The target was the cyanophycin synthase-like N-terminal domain-containing protein from an unclassified Armatimonadota bacterium.

Target sequence: MVGKLKVVEILFCSSNRVKLVIEMPDPNCYSTKHAPHIPKLLFKLFPHLARHRCENDSGLSFRKECRSTEIPHLFEHLIIELQGQAQRSGVLKGETQWNWRVDPKGRFHVYVDYQNEILVLGAIRVAEQIIQALDNRGIEHIDVAAEIEQLRKLVEIGSHLQNLSPNAREHQEKPCKEANLRPVGA

Starting nanobody, numbered sequentially along the chain: QVQLVESGGGLVQAGGSLRLSCAASERISDFAAMGWFRQAPGKEREFVAAIYWHLDRIDYADSVKGRFTISRDNNKNTISLQMNSLKPEDTAVYYCAAGDIGRGLGRQEYYDHWGQGTQVTVSS

Co-folded model of the target and the binder:
Amino acid sequence: MVGKLKVVEILFCSSNRVKLVIEMPDPNCYSTKHAPHIPKLLFKLFPHLARHRCENDSGLSFRKECRSTEIPHLFEHLIIELQGQAQRSGVLKGETQWNWRVDPKGRFHVYVDYQNEILVLGAIRVAEQIIQALDNRGIEHIDVAAEIEQLRKLVEIGSHLQNLSPNAREHQEKPCKEANLRPVGA
Amino acid sequence: QVQLVESGGGLVQAGGSLRLSCAASERISDFAAMGWFRQAPGKEREFVAAIYWHLDRIDYADSVKGRFTISRDNNKNTISLQMNSLKPEDTAVYYCAAGDIGRGLGRQEYYDHWGQGTQVTVSS
Repeated sequence: MVGKLKVVEILFCSSNRVKLVIEMPDPNCYSTKHAPHIPKLLFKLFPHLARHRCENDSGLSFRKECRSTEIPHLFEHLIIELQGQAQRSGVLKGETQWNWRVDPKGRFHVYVDYQNEILVLGAIRVAEQIIQALDNRGIEHIDVAAEIEQLRKLVEIGSHLQNLSPNAREHQEKPCKEANLRPVGA
Repeated sequence: QVQLVESGGGLVQAGGSLRLSCAASERISDFAAMGWFRQAPGKEREFVAAIYWHLDRIDYADSVKGRFTISRDNNKNTISLQMNSLKPEDTAVYYCAAGDIGRGLGRQEYYDHWGQGTQVTVSS
């Protein structure tokens, strides 16, 4: 069940990127292949999500990629979509990586661009709720339109706080990416 | 250091079959992906097939779908490529590759470890 996805750490990084450490303890739950209703319902709720561009080996659209992809990868794109629903912005990018030679199996690293720290935190919370609801009792118990409206209100709050405390963006002391996650240099 | 050793290449007539094998010096289930690439003379190295352990997912290049089958054997610590209905255009050096970092498959820059290659030649 995808409700086993657990955000265990959130780290704000340089260049307006957030890093999420995700743990999924059950390997049977990693893939949308075994829960095809989840991306199907998400694309019904967010038609624009199906048209997201993402880097994948086969050059697939996100709709086709979700026939068999990682639940954390779907989570990444949902966070991007929720931010876009709440605030018009340039292109937000993301990336999902893992390296189980150095991390425990089931640990994923999700990177998401943001332009508003409070908004991205809200989007993470809403995305987590949606993913869990799709797996449990169905999405009808979440008022998605109301959640998006609340995210829009967070944009106003975040912009106000950024104007009052510009140092909130300056605490990145380490890069988001671990040294062992660099792509092949061969 | 990770070592990958291919075997099973050779000369075969068109329409024939070969089975390639790749032995890894480390547990194959610890990689994010393993797969096969090939390089014909004068051409760039191209993706053939890959397997993701964590997704139970296999991807093939369009040119080999239905003819080639990738498989793994965790006990022998190998992956294999069964190649059926071989064509002269399948002639190439075939490389086994493994990636530490999961992300995309099919791009050779995402694979960290490479074998030395095994020659496959398909005569008409």

All structures and effects described here were computed from models of the binding interface, not measured.

## Design 1: R57I+G102N+R107G

In the binder, CDR2's Arg57 formed a salt bridge with target Glu65 and a hydrogen bond to the Ser68 backbone. In CDR3, Gly102 bonded backbone to backbone with target Trp98, and Arg107 grazed target Glu55 and Asp57. I'd call R57I+G102N+R107G a heavy loser for predicted binding. No reliable pose emerged, so the cause was uncertain, though isoleucine cannot form a salt bridge and asparagine may have crowded the backbone pairing.

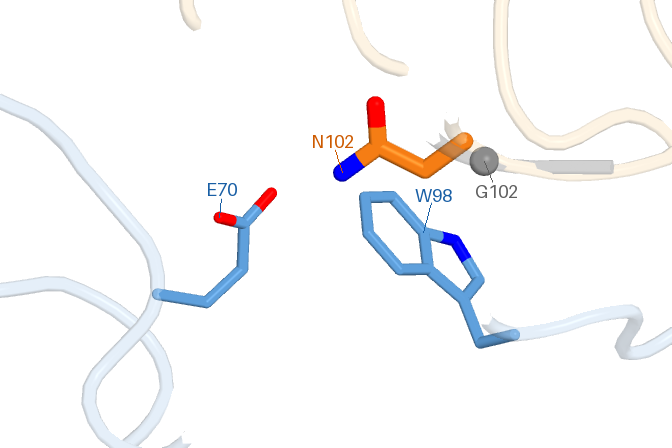
G102N laid onto the parent's pose near target Glu70 and Trp98, with the old residue gray, the new one orange and the target blue. Each close-up shows one of several predicted models, with close polar atoms joined by dashes; only those that persist from model to model count as bonds in the text.

## Design 2: G102T+Y111Q

The binder's Gly102, paired with target Trp98, became threonine, and Tyr111, which had no stable contact, became glutamine. Following G102T+Y111Q, the binder was predicted to bind far less tightly. Again it could not be placed with confidence. I suspected position 102, since a close backbone approach leaves little room for a branched side chain.

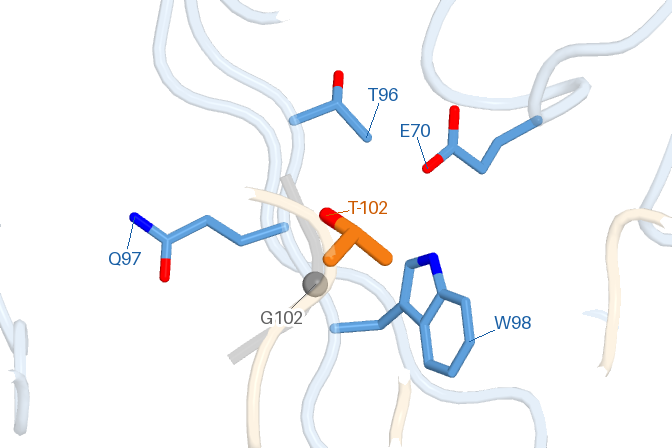
G102T near target Glu70, Thr96, Gln97 and Trp98.

## Design 3: I101M+G102V

Binder Ile101 lay against target Gln97, Leu181 and Arg182, next to Gly102 and its bond to Trp98. I101M+G102V greatly weakened predicted binding, leaving no trustworthy pose. Three replacements of Gly102 had now ended alike. None was made alone, but together they suggested a need for glycine's small size or backbone freedom.

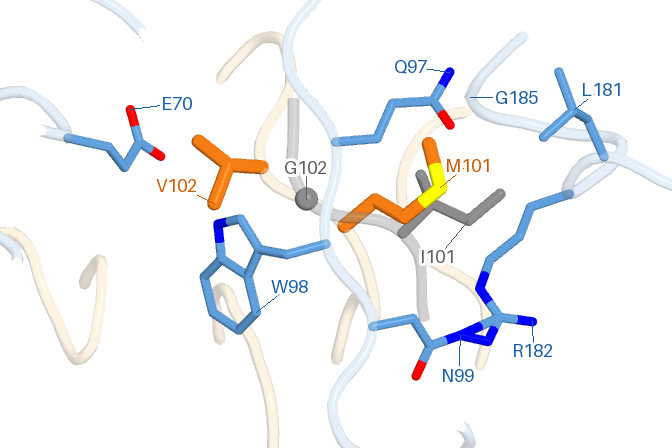
I101M+G102V near target Gln97, Trp98, Asn99 and Leu181.

## Design 4: S29N+L55I

Binder Ser29 in CDR1 had no lasting contact, while Leu55 in CDR2 rested on target Ser31, Thr69 and Glu70. Under S29N+L55I, the modelled interface became stronger, and this became the parent sequence. Asn29 stayed clear of the target, while Ile55 kept Ser31 and Thr69 and traded Glu70 for Tyr30. Meeting that aromatic ring plausibly suited a hydrophobic side chain, although an indirect effect of Asn29 remained possible.

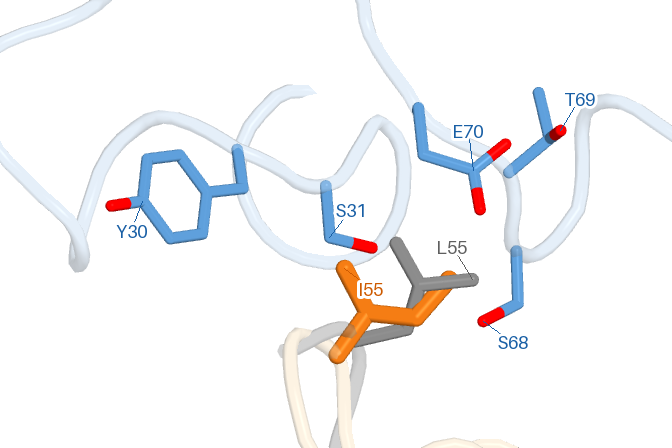
L55I near target Tyr30, Ser31, Thr69 and Glu70.

## Design 5: R103L+G106P

Binder Arg103 made a salt bridge with target Glu95 and leaned on Gln97, and the Gly106 backbone hydrogen-bonded to target Asp57. With R103L+G106P, predicted affinity fell far below the parent's. Leu103 touched the same two residues without the charge, and Pro106, which has no backbone NH, merely brushed Asp57. Losing these polar links probably outweighed the bonds that binder Ile55 gained to target Ser31 and Ser68.

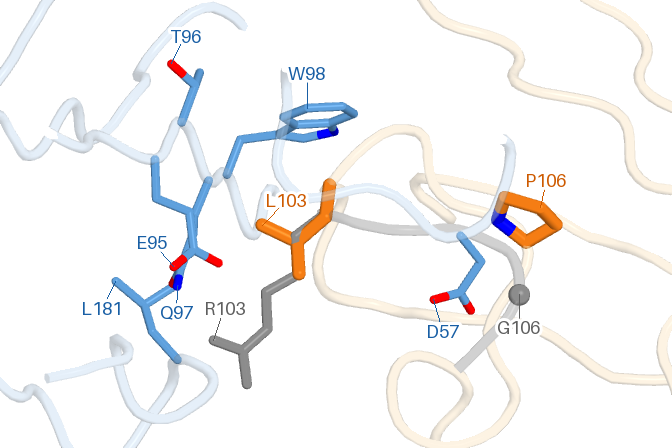
R103L+G106P near target Asp57, Glu95 and Gln97.

## Design 6: A32L+Y52F

Binder Ala32 in CDR1 and Tyr52 in CDR2 both sat against target Trp98 in the parent. I'd count A32L+Y52F a loser for predicted binding. Leu32 reached both Trp98 and Trp100, but Phe52 held no consistent contact. The larger residue at 32 may have displaced its neighbor, or the tyrosine hydroxyl may have helped position the ring.

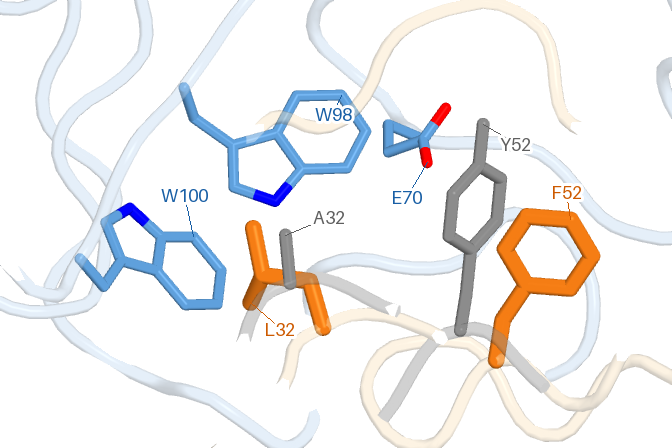
A32L+Y52F near target Glu70, Trp98 and Trp100.

## Design 7: F31E+A32W

Binder Phe31 lay against target Arg101, and Ala32 against Trp98. After F31E+A32W, the binder was expected to bind much less tightly, and no convincing pose was found. Glutamate might have seemed a natural partner for arginine, but it removed an aromatic surface, and tryptophan may have been too large for alanine's place.

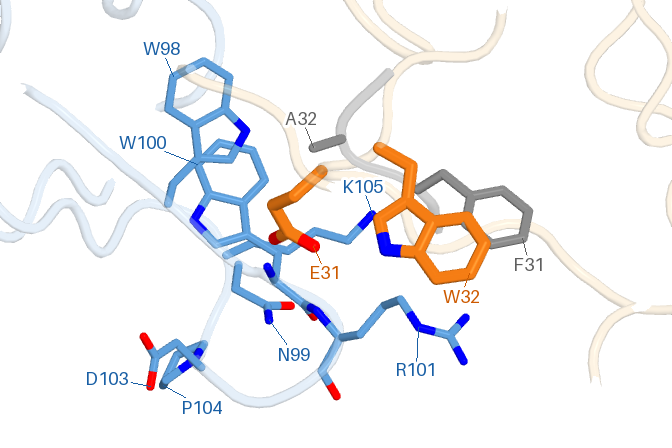
F31E+A32W laid onto the parent's pose near target Trp98, Trp100 and Arg101.

## Design 8: H54F+I55L+I101Q

Binder His54 hydrogen-bonded to target Glu70 and touched Trp98 and Trp100. Ile55 met target Tyr30, Ser31 and Thr69, and Ile101 met Gln97, Asn99 and Leu181. H54F+I55L+I101Q left predicted binding about as it was, and the parent sequence stayed.

Phe54 gave up the hydrogen bond but spread to target Tyr30, Ser31 and Phe108. Leu55 moved toward Ser68 and Glu70, and Gln101 made just glancing contact. Binder Asp56 gained a salt bridge with target Lys33, while Arg103 switched from Glu95 to Glu65. Gains and losses apparently cancelled.

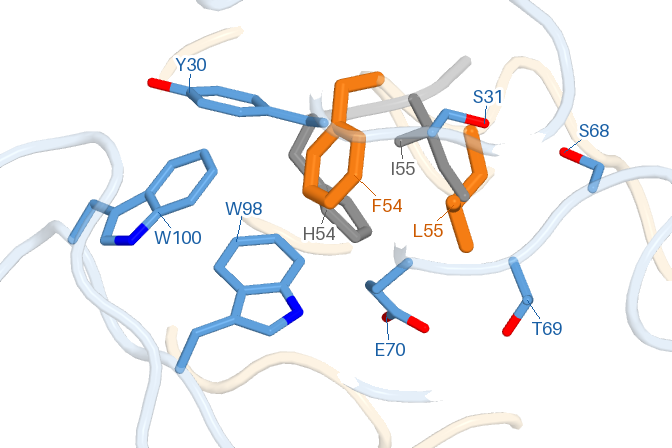
H54F+I55L near target Tyr30, Glu70, Trp98 and Trp100.

## Design 9: G99Q+I101T

In the binder's CDR3, Gly99 had no regular partner, and Ile101 lay across target Gln97, Asn99 and Leu181. Under G99Q+I101T, the computed interface grew stronger, and both mutations joined the parent sequence. Thr101 kept Gln97 and hydrogen-bonded to Asn99, while binder His54 gained target Phe108. Threonine is branched like isoleucine but offers a hydroxyl, which likely suited these amide neighbors. Gln99 made no stable contact but could have influenced the loop's shape.

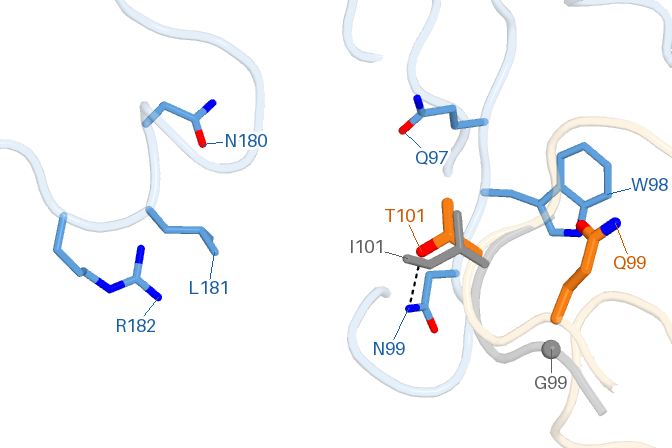
G99Q+I101T near target Gln97, Trp98 and Asn99.

## Design 10: H54Y+R57K+D100L

Binder His54 bonded to target Glu70 amid Tyr30, Trp98, Trp100 and Phe108. Arg57 held target Glu65 and Ser68, and Asp100 formed a salt bridge with target Arg101. H54Y+R57K+D100L brought a decline in predicted affinity. The pose shifted, and Tyr54 retained only Trp100. Lys57 kept Glu65 but lost Ser68, Leu100 touched Arg101 without pairing its charge, and binder Asp59 came close to target Asp57. The lost contacts and that repulsion could all have contributed.

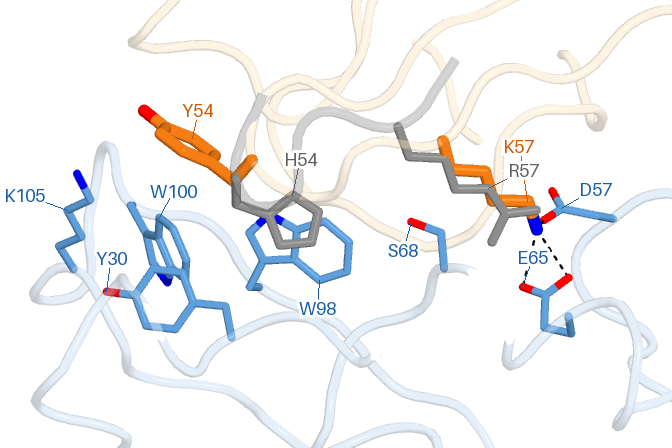
H54Y+R57K near target Tyr30, Glu65, Ser68 and Trp100.

## Design 11: Y52F+I55T+R57L

These three binder residues spanned CDR2, with Tyr52 on target Trp98, Ile55 on Tyr30, Ser31, Thr69 and Glu70, and Arg57 on Glu65 and Ser68. I'd rate Y52F+I55T+R57L a major loss for predicted binding. In a shifted pose, Phe52 still met Trp98, but Thr55 and Leu57 scarcely reached the target. The loop had shed both hydrophobic contact and a salt bridge, which probably loosened its hold.

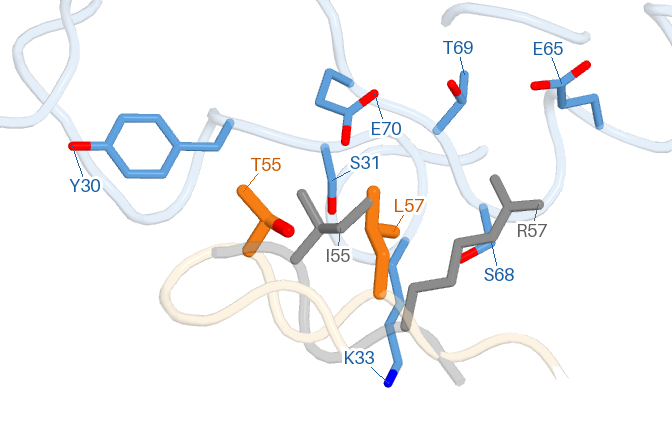
I55T+R57L near target Tyr30, Ser31, Glu65, Ser68 and Glu70.

## Design 12: I55L+T101Q

Binder Ile55 covered target Tyr30, Ser31, Thr69 and Glu70, while Thr101 touched Gln97 and bonded to Asn99. Following I55L+T101Q, the binder was predicted to bind less tightly. Leu55 lost Tyr30 despite gaining a backbone bond to Lys33, Gln101 bonded to Gln97 instead of Asn99, and binder His54 lost target Phe108. The new hydrogen bonds seemed not to repay the poorer fit against the aromatic residues.

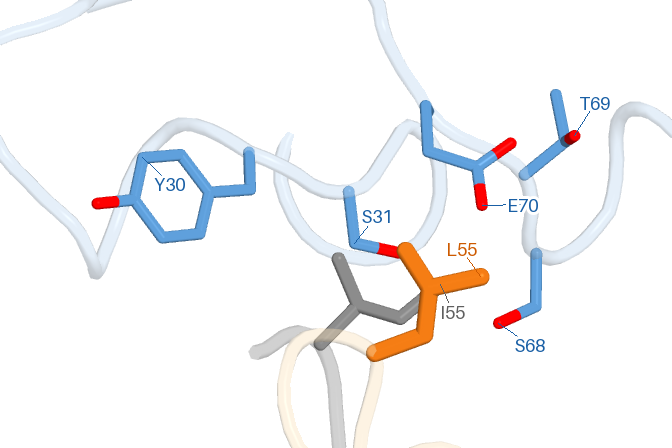
I55L near target Tyr30, Ser31, Thr69 and Glu70.

## Design 13: I55M+R57H

Binder Ile55 sat by target Tyr30, Ser31, Thr69 and Glu70, and Arg57 linked Glu65 and Ser68. I55M+R57H weakened modelled binding. The pose moved, and Met55 reached target Trp98 and Phe108 while binder His54 lost Glu70 and Trp98, as though methionine had taken its place. His57 preserved the Ser68 bond but not the salt bridge, as might be expected of a shorter, largely neutral side chain.

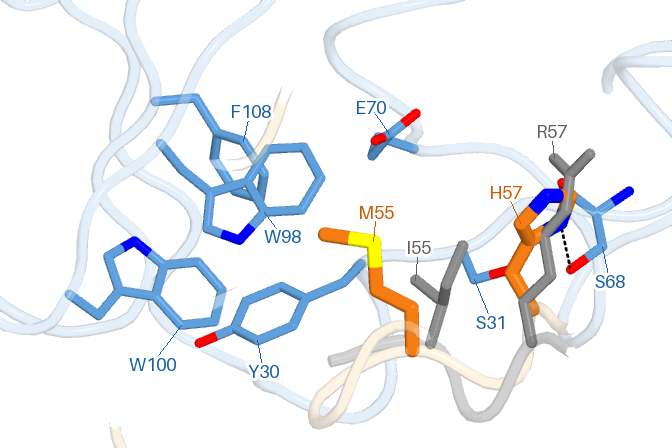
I55M+R57H near target Tyr30, Ser68, Glu70, Trp98 and Phe108.

## Design 14: H54F+T101M+R107L

Binder His54 bonded to target Glu70 within the aromatic cluster, Thr101 bonded to Asn99, and Arg107 skimmed target Glu55, Asn56 and Asp57. Under H54F+T101M+R107L, the predicted interface became far weaker. The binder shifted, leaving Phe54 with only Trp100 and Ile55 without Tyr30. Met101 touched Gln97, Asn99 and Leu181 without a hydrogen bond, and Leu107 met Asn56. Phe54 had fitted in design 8, so its effect probably depended on the accompanying residues.

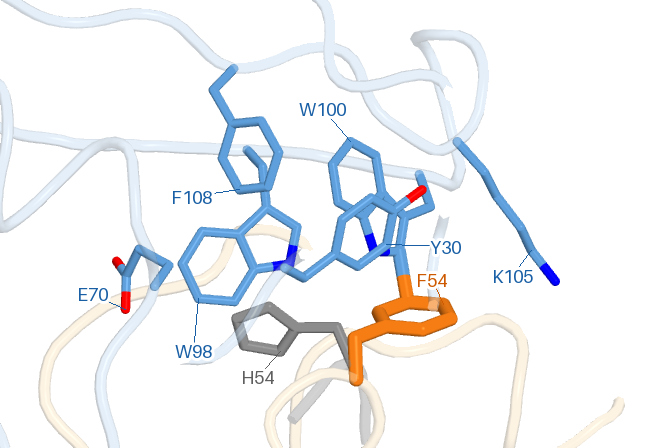
H54F near target Tyr30, Glu70, Trp98, Trp100 and Phe108.

## Design 15: F31W+I55Q

Binder Phe31 rested on target Arg101, and Ile55 on Tyr30, Ser31, Thr69 and Glu70. With F31W+I55Q, computed affinity dropped steeply from the parent's. Trp31 kept Arg101, but Gln55 had no stable contact, and binder His54 lost target Trp100 and Phe108. As with threonine, a polar residue at 55 seemed unable to seat CDR2, though Trp31 may have shared the blame.

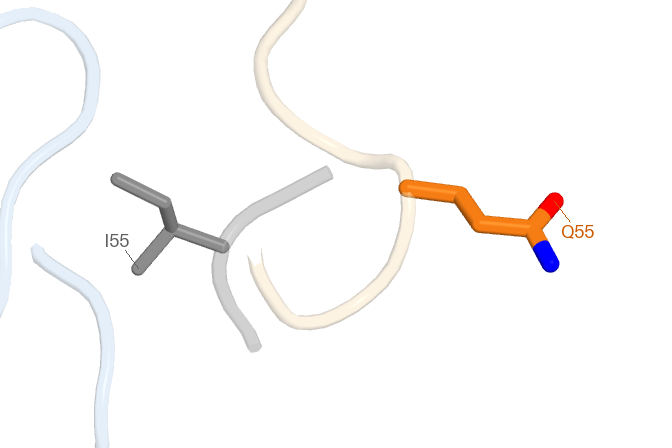
I55Q with the parent laid onto the new pose, where no target residue is close enough to be drawn.

## Design 16: I55F+D100G+Y110I

Binder Ile55 occupied its site by target Tyr30, Asp100 paired with target Arg101, and Tyr110 lightly touched target Glu55. I'd judge I55F+D100G+Y110I a severe loser for predicted binding. Phe55 reached Trp98, Trp100 and Phe108, and binder His54 lost Glu70 and Trp98, much as with methionine. Gly100 could not form the salt bridge, and Ile110 made no lasting contact. More contacts at 55 apparently did not make up for these losses.

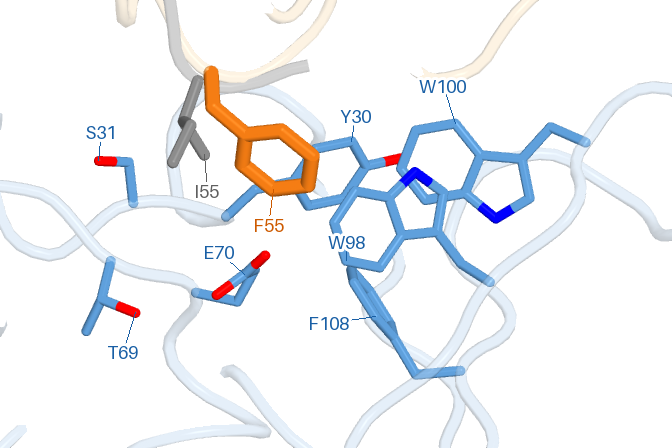
I55F near target Tyr30, Glu70, Trp98, Trp100 and Phe108.

## Design 17: R57K+I58T+G106R

Binder Arg57 engaged target Glu65 and Ser68, Ile58 had no steady partner, and Gly106 just brushed target Asp57. Following R57K+I58T+G106R, the binder was predicted to bind more tightly, and this became the parent sequence. The pose shifted, Lys57 kept all of arginine's interactions, and binder Tyr110 gained target Asn56. Thr58 and Arg106 added no firm contacts, so the gain was not well explained. A positive charge near target Asp57 may have helped.

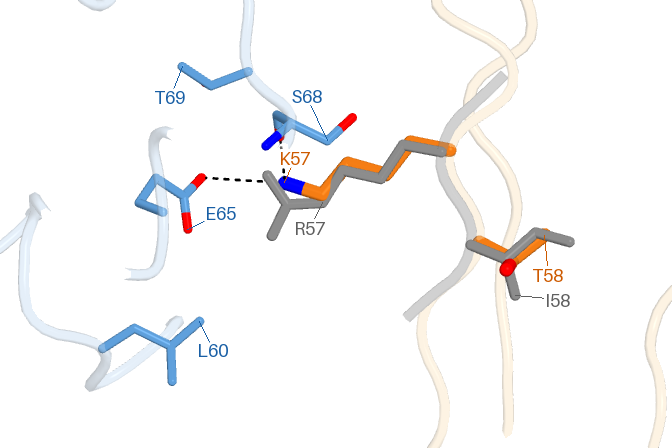
R57K+I58T near target Leu60, Glu65, Ser68 and Thr69.

## Design 18: I55L+T101I

Binder Ile55 touched target Tyr30, Ser31, Thr69 and Glu70 and now had a backbone bond to Lys33, while Thr101 bonded to Asn99. I55L+T101I, which restored two starting residues, weakened predicted binding. Leu55 kept only Ser31 and Glu70, Ile101 touched Gln97 and Asn99 without a hydrogen bond, and binder His54 lost target Phe108. This supported the Ile55 and Thr101 pair without separating their contributions.

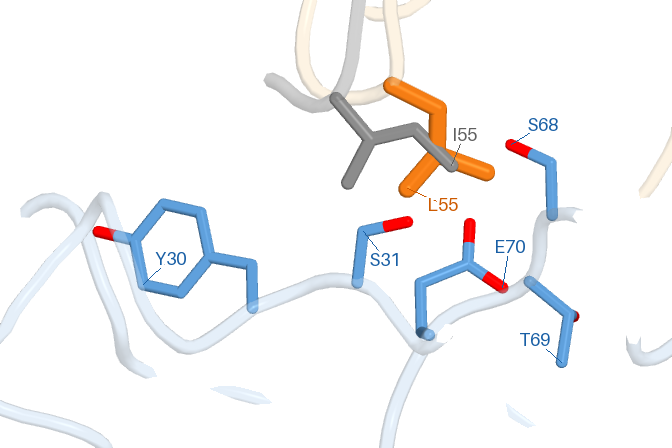
I55L near target Tyr30, Ser31, Thr69 and Glu70.

## What the predictions favored

Design 17 was the best overall, with a confidently modelled interface and far better predicted binding than the start. It carried S29N+L55I+R57K+I58T+G99Q+I101T+G106R.

Its sequence: QVQLVESGGGLVQAGGSLRLSCAASERINDFAAMGWFRQAPGKEREFVAAIYWHIDKTDYADSVKGRFTISRDNNKNTISLQMNSLKPEDTAVYYCAAQDTGRGLRRQEYYDHWGQGTQVTVSS

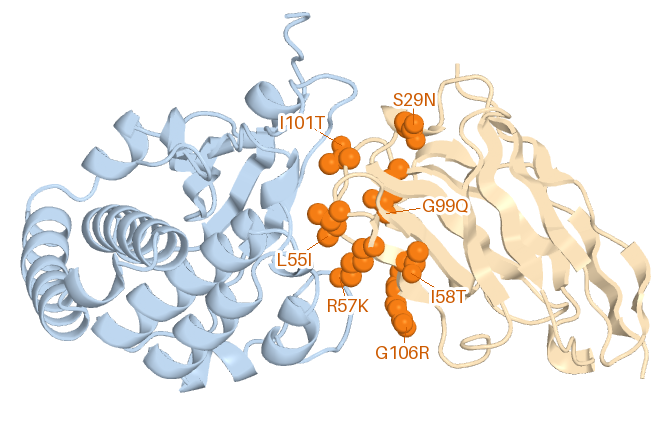
The whole final complex, with the target pale blue, the binder pale orange and side chains that differ from the start as orange spheres.

Because mutations always came in groups, these preferences were inferences. At the center, the predictions favored binder His54 bonded to target Glu70 among Tyr30, Trp98, Trp100 and Phe108, with Ile55 beside it on Tyr30. Polar residues at 55 lost their grip, while methionine and phenylalanine seemed to displace the histidine. In CDR3, they favored Gly102 for the backbone bond to target Trp98 and the small, polar Thr101 for Asn99. Binder Phe31 lay on target Arg101, with Ala32 and Tyr52 on Trp98.

Around this core, the predictions favored matched charges: lysine or arginine at binder position 57 for target Glu65, Arg103 for Glu95, and Asp100, alongside the untested Glu26, for target Arg101. The changes to avoid were replacing those charges with neutral residues, enlarging Ala32 and putting a side chain at 102.